Biochemist: The target is ribosome-recycling factor, which helps take bacterial ribosomes apart after translation. Where is the site?

Structural biologist: It spans several helices and the loops beside them. The structures and binding changes we discuss are all computational predictions, not experimental observations.

Biochemist: Here is the target sequence: MAKYDKADLERRMHGAVESLKHDLAGLRTGRANAALLDPVTVEVYGSQMPLNQIASISVPEPRMLSVQVWDKANVGPVDKAIRSAGLGLNPIVDGQMLRLPIPEMTQERRKELSKLAGQYAEKARVAVRNVRRDGMDNLKQDENKKEISEDERKRHETEVQKLTDATIAEIDAAATAKEKEILG

And here is the starting design, a 67-residue minibinder: ESFRARIERRYGVDASELDSLSPGDRLLAMVLIDDAIDRFEREGGDAEERRAKVEASVERLVAVFRR

Structure prediction before any mutation:
Amino acid sequence: MAKYDKADLERRMHGAVESLKHDLAGLRTGRANAALLDPVTVEVYGSQMPLNQIASISVPEPRMLSVQVWDKANVGPVDKAIRSAGLGLNPIVDGQMLRLPIPEMTQERRKELSKLAGQYAEKARVAVRNVRRDGMDNLKQDENKKEISEDERKRHETEVQKLTDATIAEIDAAATAKEKEILG
Amino acid sequence: ESFRARIERRYGVDASELDSLSPGDRLLAMVLIDDAIDRFEREGGDAEERRAKVEASVERLVAVFRR
């Protein structure tokens, strides 16, 4: 076993928290993105044209796309092209503007994401407990080799436990905040 | 039974690329695919036509979210 190294334990525990933050970032619900319409081409006078060459696409709200068709003659063709693209979008026509609501996730699907957030938190807690175990094992070995006294080992064990408790608290808080964000 | 398993079983498509997406993007893609399938079912057509449309929908949405 390697010699006890407090800085290494701190780094590894921080790494568990950073890994959790990365995993939780992947649970962000999708938002409206103009790129969703990139596959759409529209038949205009016998030619297939990308939608962005005949309309302005914007994101006025987090779950709404807006398509402002430049030439009113193209409103029908644009509406048809979007409906036929297999993207699950159902335009609401308002003159030369098409509003494309992005469907909300159901409560059942939000519960799926919330459950996954809990699983990520448990993975992180396991990682932290492994770091704690390694630190305690190294301290016992250092004492057995007489590199530290019994009093020094006990002092270091208290430090490792304190770091563990703080790190677990950070993990629990991050998971709870994410679950609340998902479930609303 | 998961949404992916259901569409793979019902339409005979390979939707495994959905797993390459983040969980949030994957769930949004699944909602969009479900809405597209509702349209495909109303349009009719034979099983092969529906399979091809579902497969194309999966491919398009995965490509969009993978960016």

What does Arg60→Ile do, in the binder's fourth helix?

Structural biologist: It is predicted to be harmful. Neither this mutant nor the starting design docks reliably, so the comparison is uncertain and no contact explains it.

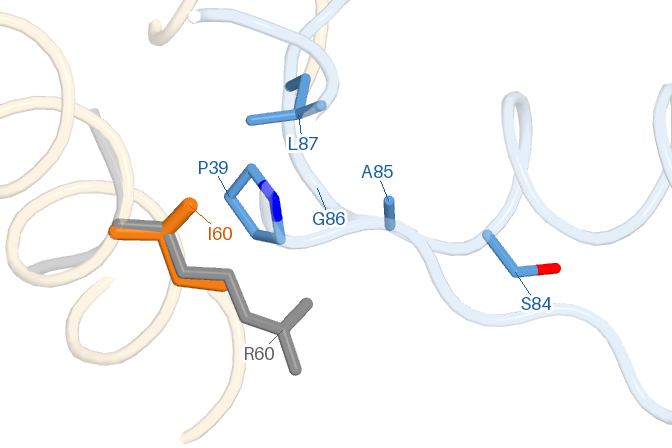
Arg60→Ile near target Pro39, Ala85 and Leu87, with the old side chain gray, the new one orange and target residues blue. The close-ups each come from a single predicted structure, whose polar contacts are dashed; only those that persist from model to model count as bonds in the text.

Biochemist: And Leu27→Tyr, in the binder's third helix?

Structural biologist: Predicted affinity is lower. The placement stays uncertain with either side chain, so I can't give a structural reason.

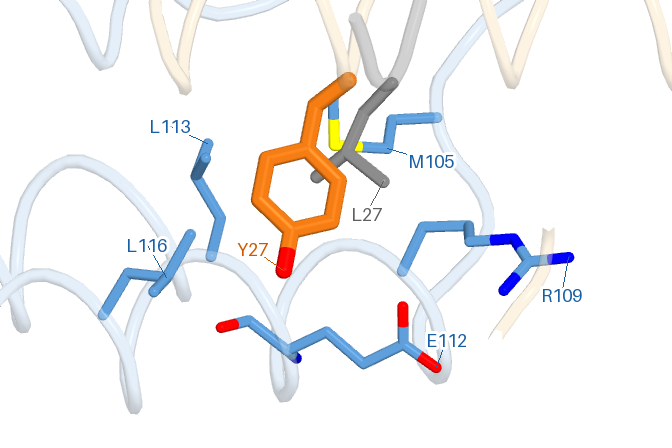
Leu27→Tyr with target Met105, Arg109, Glu112 and Leu113.

Biochemist: What about Met30→Gln, about a turn further along?

Structural biologist: That is a predicted gain, and the mutant becomes the parent sequence, the one we build on and compare against. The binder now has a credible position on the target, with Gln30 just brushing target Arg109. A polar amide may suit that charged neighbor better than methionine, though so light a contact hardly explains the whole effect.

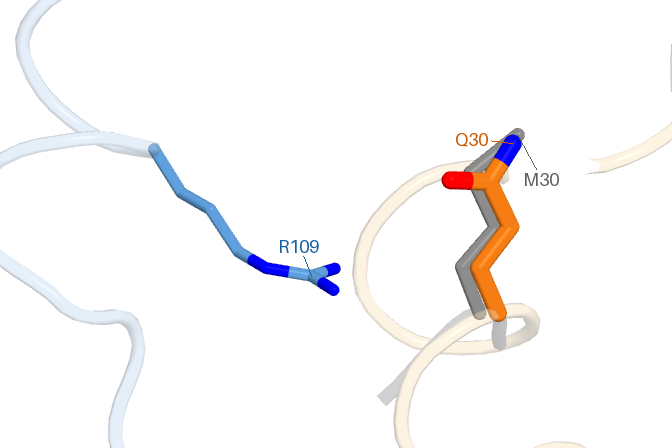
Met30→Gln beside target Arg109.

Biochemist: How does Asp25→Thr fare, early in the same helix?

Structural biologist: It is predicted to impair binding. Aspartate grazes target Arg28, while threonine grazes both Arg28 and Thr29. Removing a negative charge near an arginine may be the cost, although no salt bridge is modelled there.

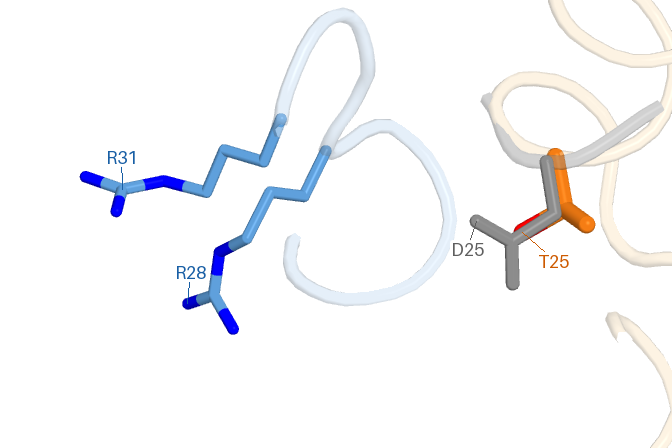
Asp25→Thr with target Arg28 and Arg31.

Biochemist: Suppose we take Leu27→Phe.

Structural biologist: The predicted loss is large. In the parent sequence, this leucine rests against target Met105 and Leu113, and its backbone hydrogen-bonds to target Arg109. With phenylalanine, no dependable binding mode remains. Both side chains are hydrophobic, so the rigid ring's shape is the likelier problem.

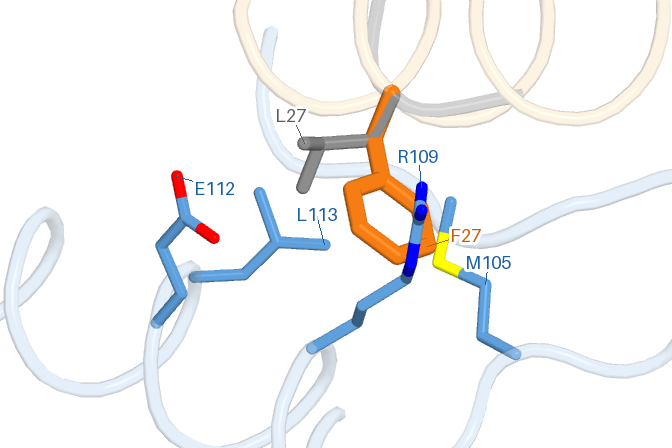
Leu27→Phe overlaid on the parent sequence's pose, with target Met105, Arg109 and Leu113.

Biochemist: And Leu61→Phe, in the fourth helix?

Structural biologist: It is predicted to be very harmful. Binder Leu61 makes a nonpolar contact with target Leu87, whereas the mutant can't be placed with confidence. I suspect there is too little room for a ring against that loop.

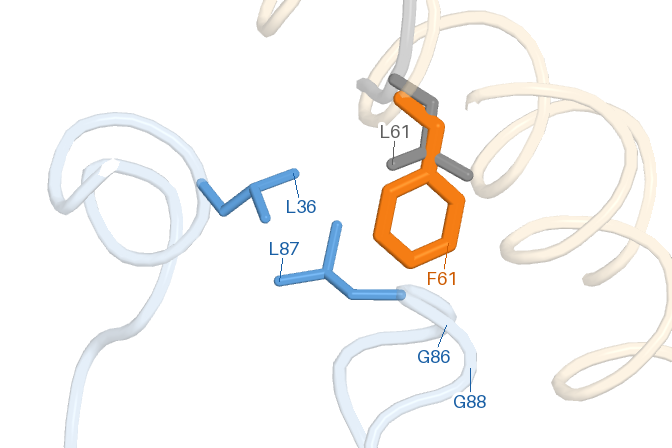
Leu61→Phe overlaid on the parent sequence's pose, with target Leu36, Gly86 and Leu87.

Biochemist: What happens with Leu27→His?

Structural biologist: Predicted affinity is far lower. Leucine's fit against target Met105 and Leu113 gives way to an unresolved docking. Histidine is both flat and polar, probably a poor match for those greasy side chains.

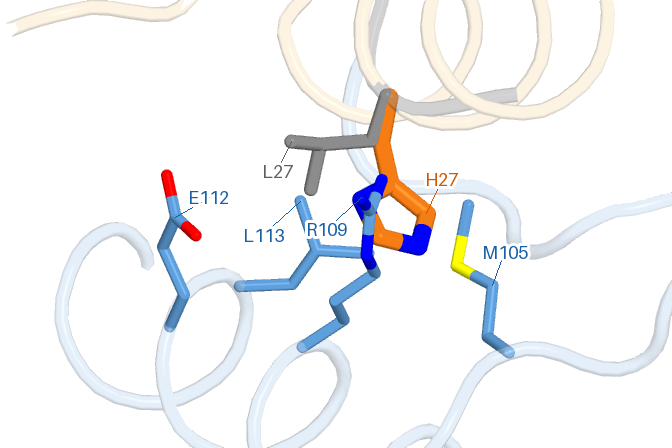
Leu27→His overlaid on the parent sequence's pose, with target Met105, Arg109 and Leu113.

Biochemist: How about Val31→His, in the third helix?

Structural biologist: That change is predicted to impair binding severely. Binder Val31 nestles against target Pro103 and Arg109, and with histidine the complex is no longer well defined. The larger side chain may crowd a space suited to a compact one.

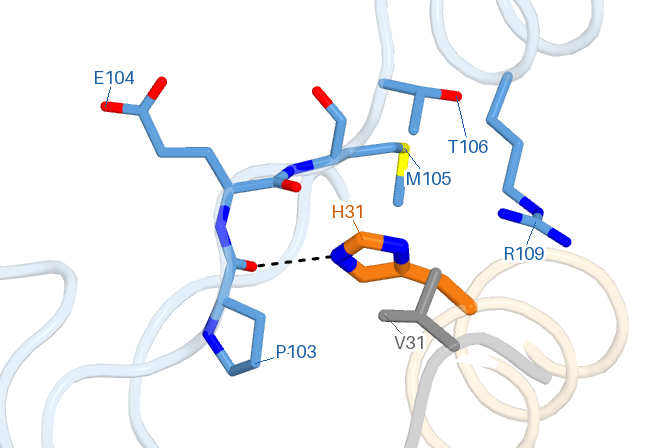
Val31→His with target Pro103, Met105 and Arg109.

Biochemist: What does Phe65→Ile do, near the binder's C-terminus?

Structural biologist: It gives a predicted loss. Phenylalanine leans on target Leu36, but isoleucine only skims that residue and target Arg31. Elsewhere, binder Asp35 gains contact with target Pro103, and binder Arg39 no longer has the like charge of target Arg83 close by. Those shifts apparently don't make up for the thinner hydrophobic packing.

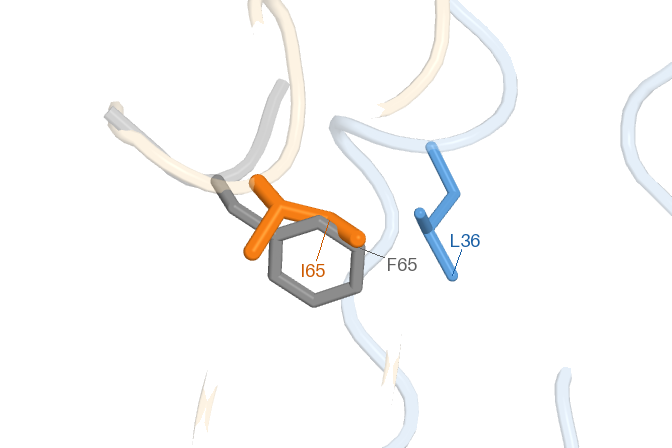
Phe65→Ile beside target Leu36.

Biochemist: And Ser57→Leu, earlier in that helix?

Structural biologist: It is predicted to be strongly harmful. The serine lies against target Gly86 and hydrogen-bonds to its backbone, while the mutant has no trustworthy pose. Leucine lacks the hydroxyl and adds bulk where the helix approaches the loop closely, and either could be responsible.

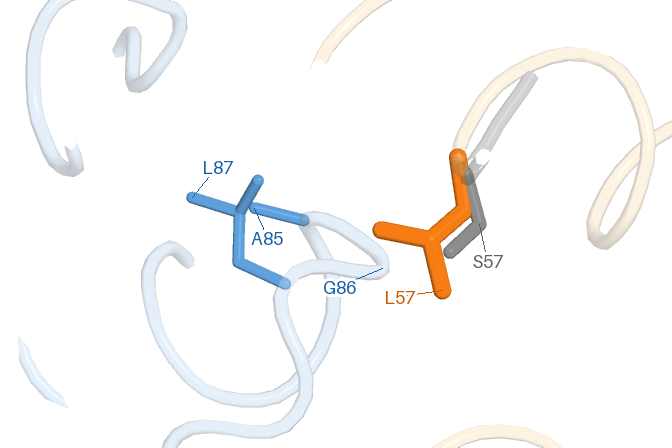
Ser57→Leu overlaid on the parent sequence's pose, with target Ala85, Gly86 and Leu87.

Biochemist: Where does Arg60→Val leave us?

Structural biologist: With much lower predicted affinity. The arginine lies along target Pro39 and donates a hydrogen bond to the backbone of target Ala85. With valine, the docking becomes unreliable. Like isoleucine, it is branched near the backbone and has neither the reach nor the donor for that bond.

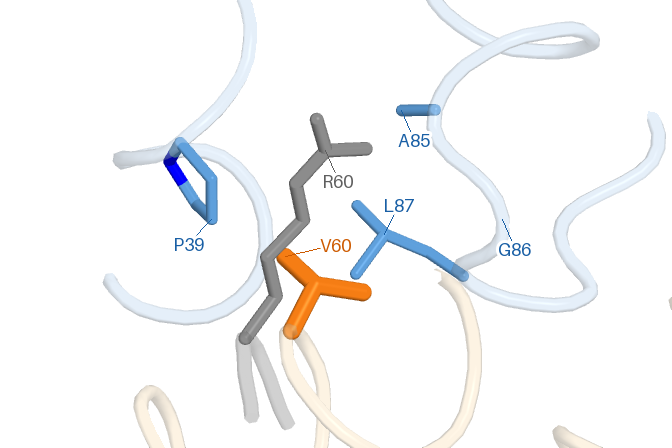
Arg60→Val with target Pro39, Ala85 and Leu87.

Biochemist: And Arg60→Lys?

Structural biologist: It is predicted to be harmless, with no real gain, so arginine stays. Lysine keeps both the Pro39 contact and the bond to the Ala85 backbone, and it also meets target Leu87. That suggests the position needs a long chain tipped with a positive hydrogen-bond donor, which either residue supplies.

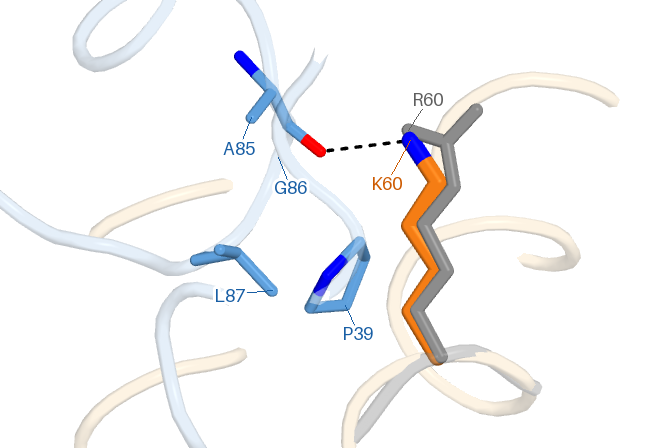
Arg60→Lys with target Pro39, Ala85 and Leu87.

Biochemist: What about Leu61→Tyr?

Structural biologist: There is a steep predicted loss. Where leucine sits against target Leu87, tyrosine leaves the binder without a settled position. Phenylalanine does the same, which points to the ring more than the hydroxyl.

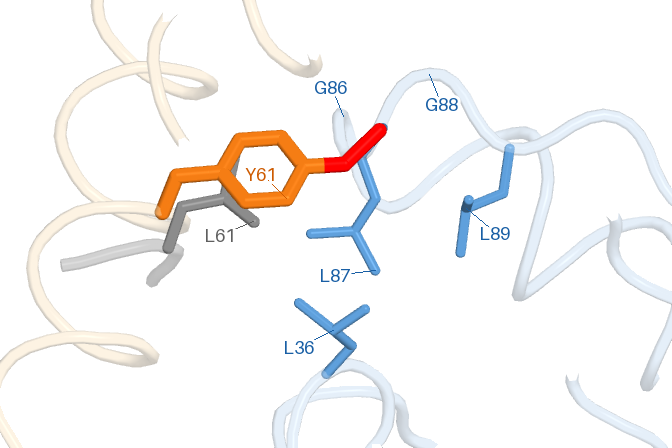
Leu61→Tyr with target Leu36, Gly86 and Leu87.

Biochemist: How does Val31→Thr compare?

Structural biologist: It is predicted to improve binding, and it joins Gln30 in the parent sequence. Threonine has nearly valine's shape and keeps the packing against target Pro103, while now hydrogen-bonding to target Arg109. Binder Arg26 also gains a salt bridge with target Glu112, and binder Leu32 meets target Leu87, although binder Arg6 comes near the like-charged Arg109. Adding a polar group without adding bulk plausibly explains why this differs from histidine.

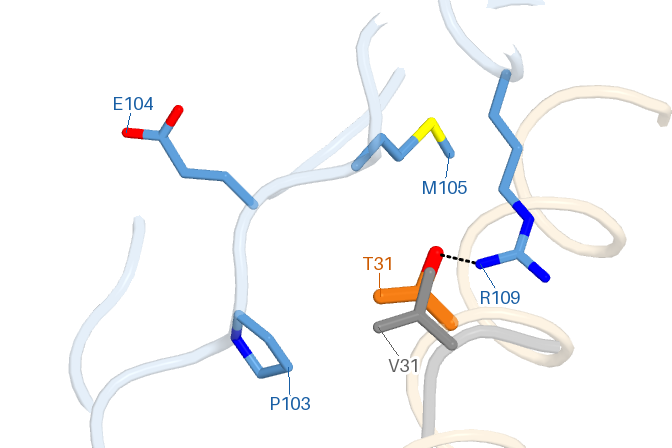
Val31→Thr with target Pro103, Met105 and Arg109.

Biochemist: What of Phe3→Tyr, in the binder's first helix?

Structural biologist: Predicted affinity is essentially unchanged, so phenylalanine stays. Either ring makes only glancing contact with target Arg109. Binder Leu28 picks up target Gly30, while binder Ser22 loses a hydrogen bond to the target's Gly26 backbone and binder Leu32 leaves target Leu87. These shifts seem to balance out.

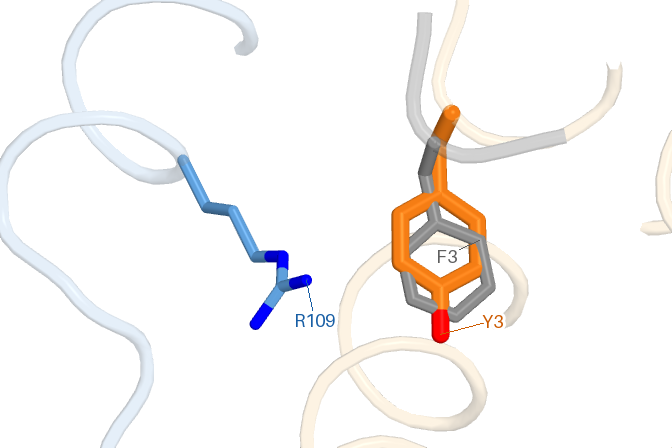
Phe3→Tyr beside target Arg109.

Biochemist: And Leu27→Gln?

Structural biologist: It is predicted to be harmful. Leucine now touches target Met105, Arg109, Glu112 and Leu113. Glutamine keeps most of that packing and hydrogen-bonds to Arg109 and Glu112. However, binder Thr31 loses its bond to Arg109, binder Arg26 its salt bridge with Glu112, and binder Leu32 its contact with target Leu87. The new bonds appear to displace existing ones, while putting an amide against a hydrophobic patch.

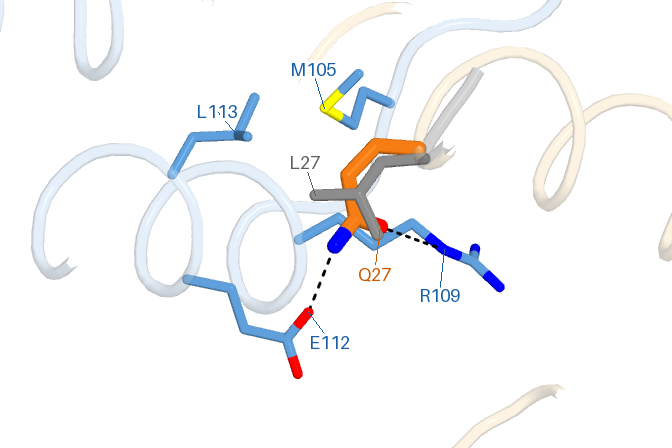
Leu27→Gln with target Met105, Arg109, Glu112 and Leu113.

Biochemist: What does Asp35→Ala do, further along the third helix?

Structural biologist: It is predicted to be helpful, and it enters the parent sequence. Both residues sit against target Gly88 and Pro103, and binder Arg39 actually loses a hydrogen bond to the backbone of target Arg83, so the contacts alone don't explain the gain. Alanine may avoid the cost of shielding an unpaired charge from water, and it also favors a helix.

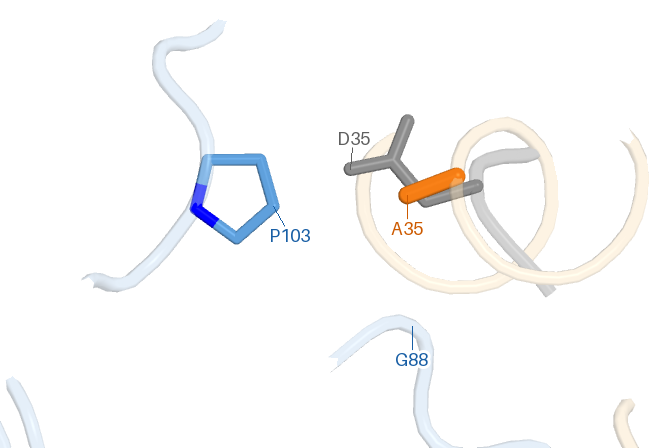
Asp35→Ala with target Gly88 and Pro103.

Biochemist: And Val64→Ile, in the fourth helix?

Structural biologist: That is predicted to be neutral, and valine stays. Both side chains contact target Leu36 and Pro39, so the extra carbon seems tolerated but unneeded. Binder Arg39 regains its bond to the target's Arg83 backbone, without evident benefit.

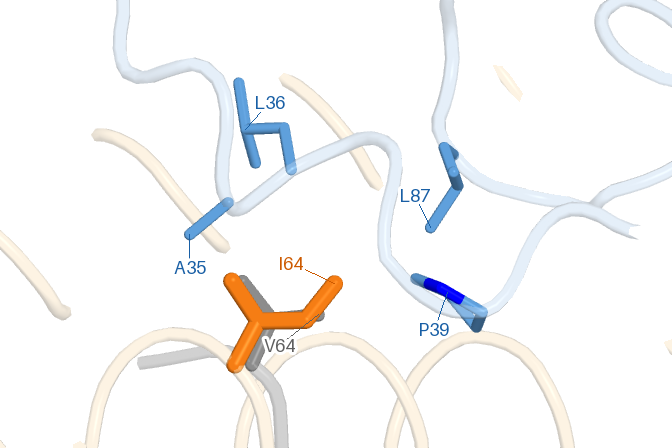
Val64→Ile with target Leu36, Pro39 and Leu87.

Biochemist: Which design comes out best overall?

Structural biologist: The one combining Met30→Gln, Val31→Thr and Asp35→Ala. Its predicted binding is far better than the starting design's, and its interface is modelled with confidence.

Its sequence is: ESFRARIERRYGVDASELDSLSPGDRLLAQTLIDAAIDRFEREGGDAEERRAKVEASVERLVAVFRR

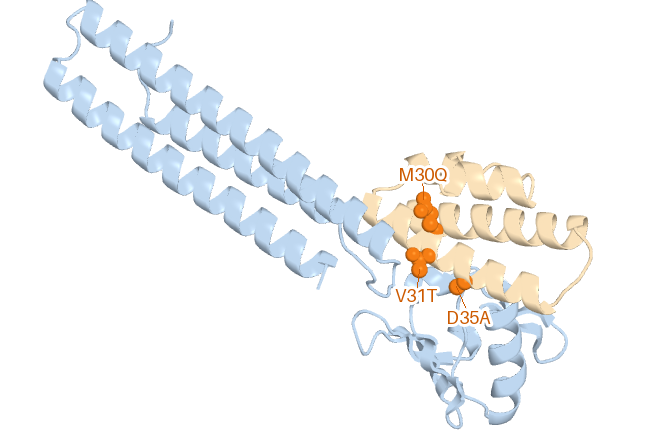
The whole final complex, with the target pale blue, the binder pale orange and side chains that differ from the start as orange spheres.

Biochemist: So what does this target want from a binder?

Structural biologist: The predictions favor an interface carried by the third and fourth helices. On the third, binder Leu27 covers target Met105 and Leu113, and small residues, binder Thr31 and Ala35, fit against target Pro103. Polar partners surround target Arg109: binder Gln30 and Thr31 hydrogen-bond to it, and binder Asp34 forms a salt bridge. Binder Arg26 pairs with target Glu112, though positions 26 and 34 are not varied here.

On the fourth helix, the predictions favor serine at binder position 57 and arginine or lysine at 60, bonding to the backbone of target Gly86 and Ala85 respectively. The hydrophobic surface of target Leu87, Leu36 and Pro39 suits leucine at binder position 61, valine or isoleucine at 64, and phenylalanine at 65.

In the binder, they argue against rings at 27, 31 and 61, a polar side chain at 27, a large nonpolar one at 57, and valine or isoleucine at 60. Aspartate is preferred to threonine at 25, near target Arg28, but is best avoided at 35, where it has no opposite charge to pair with.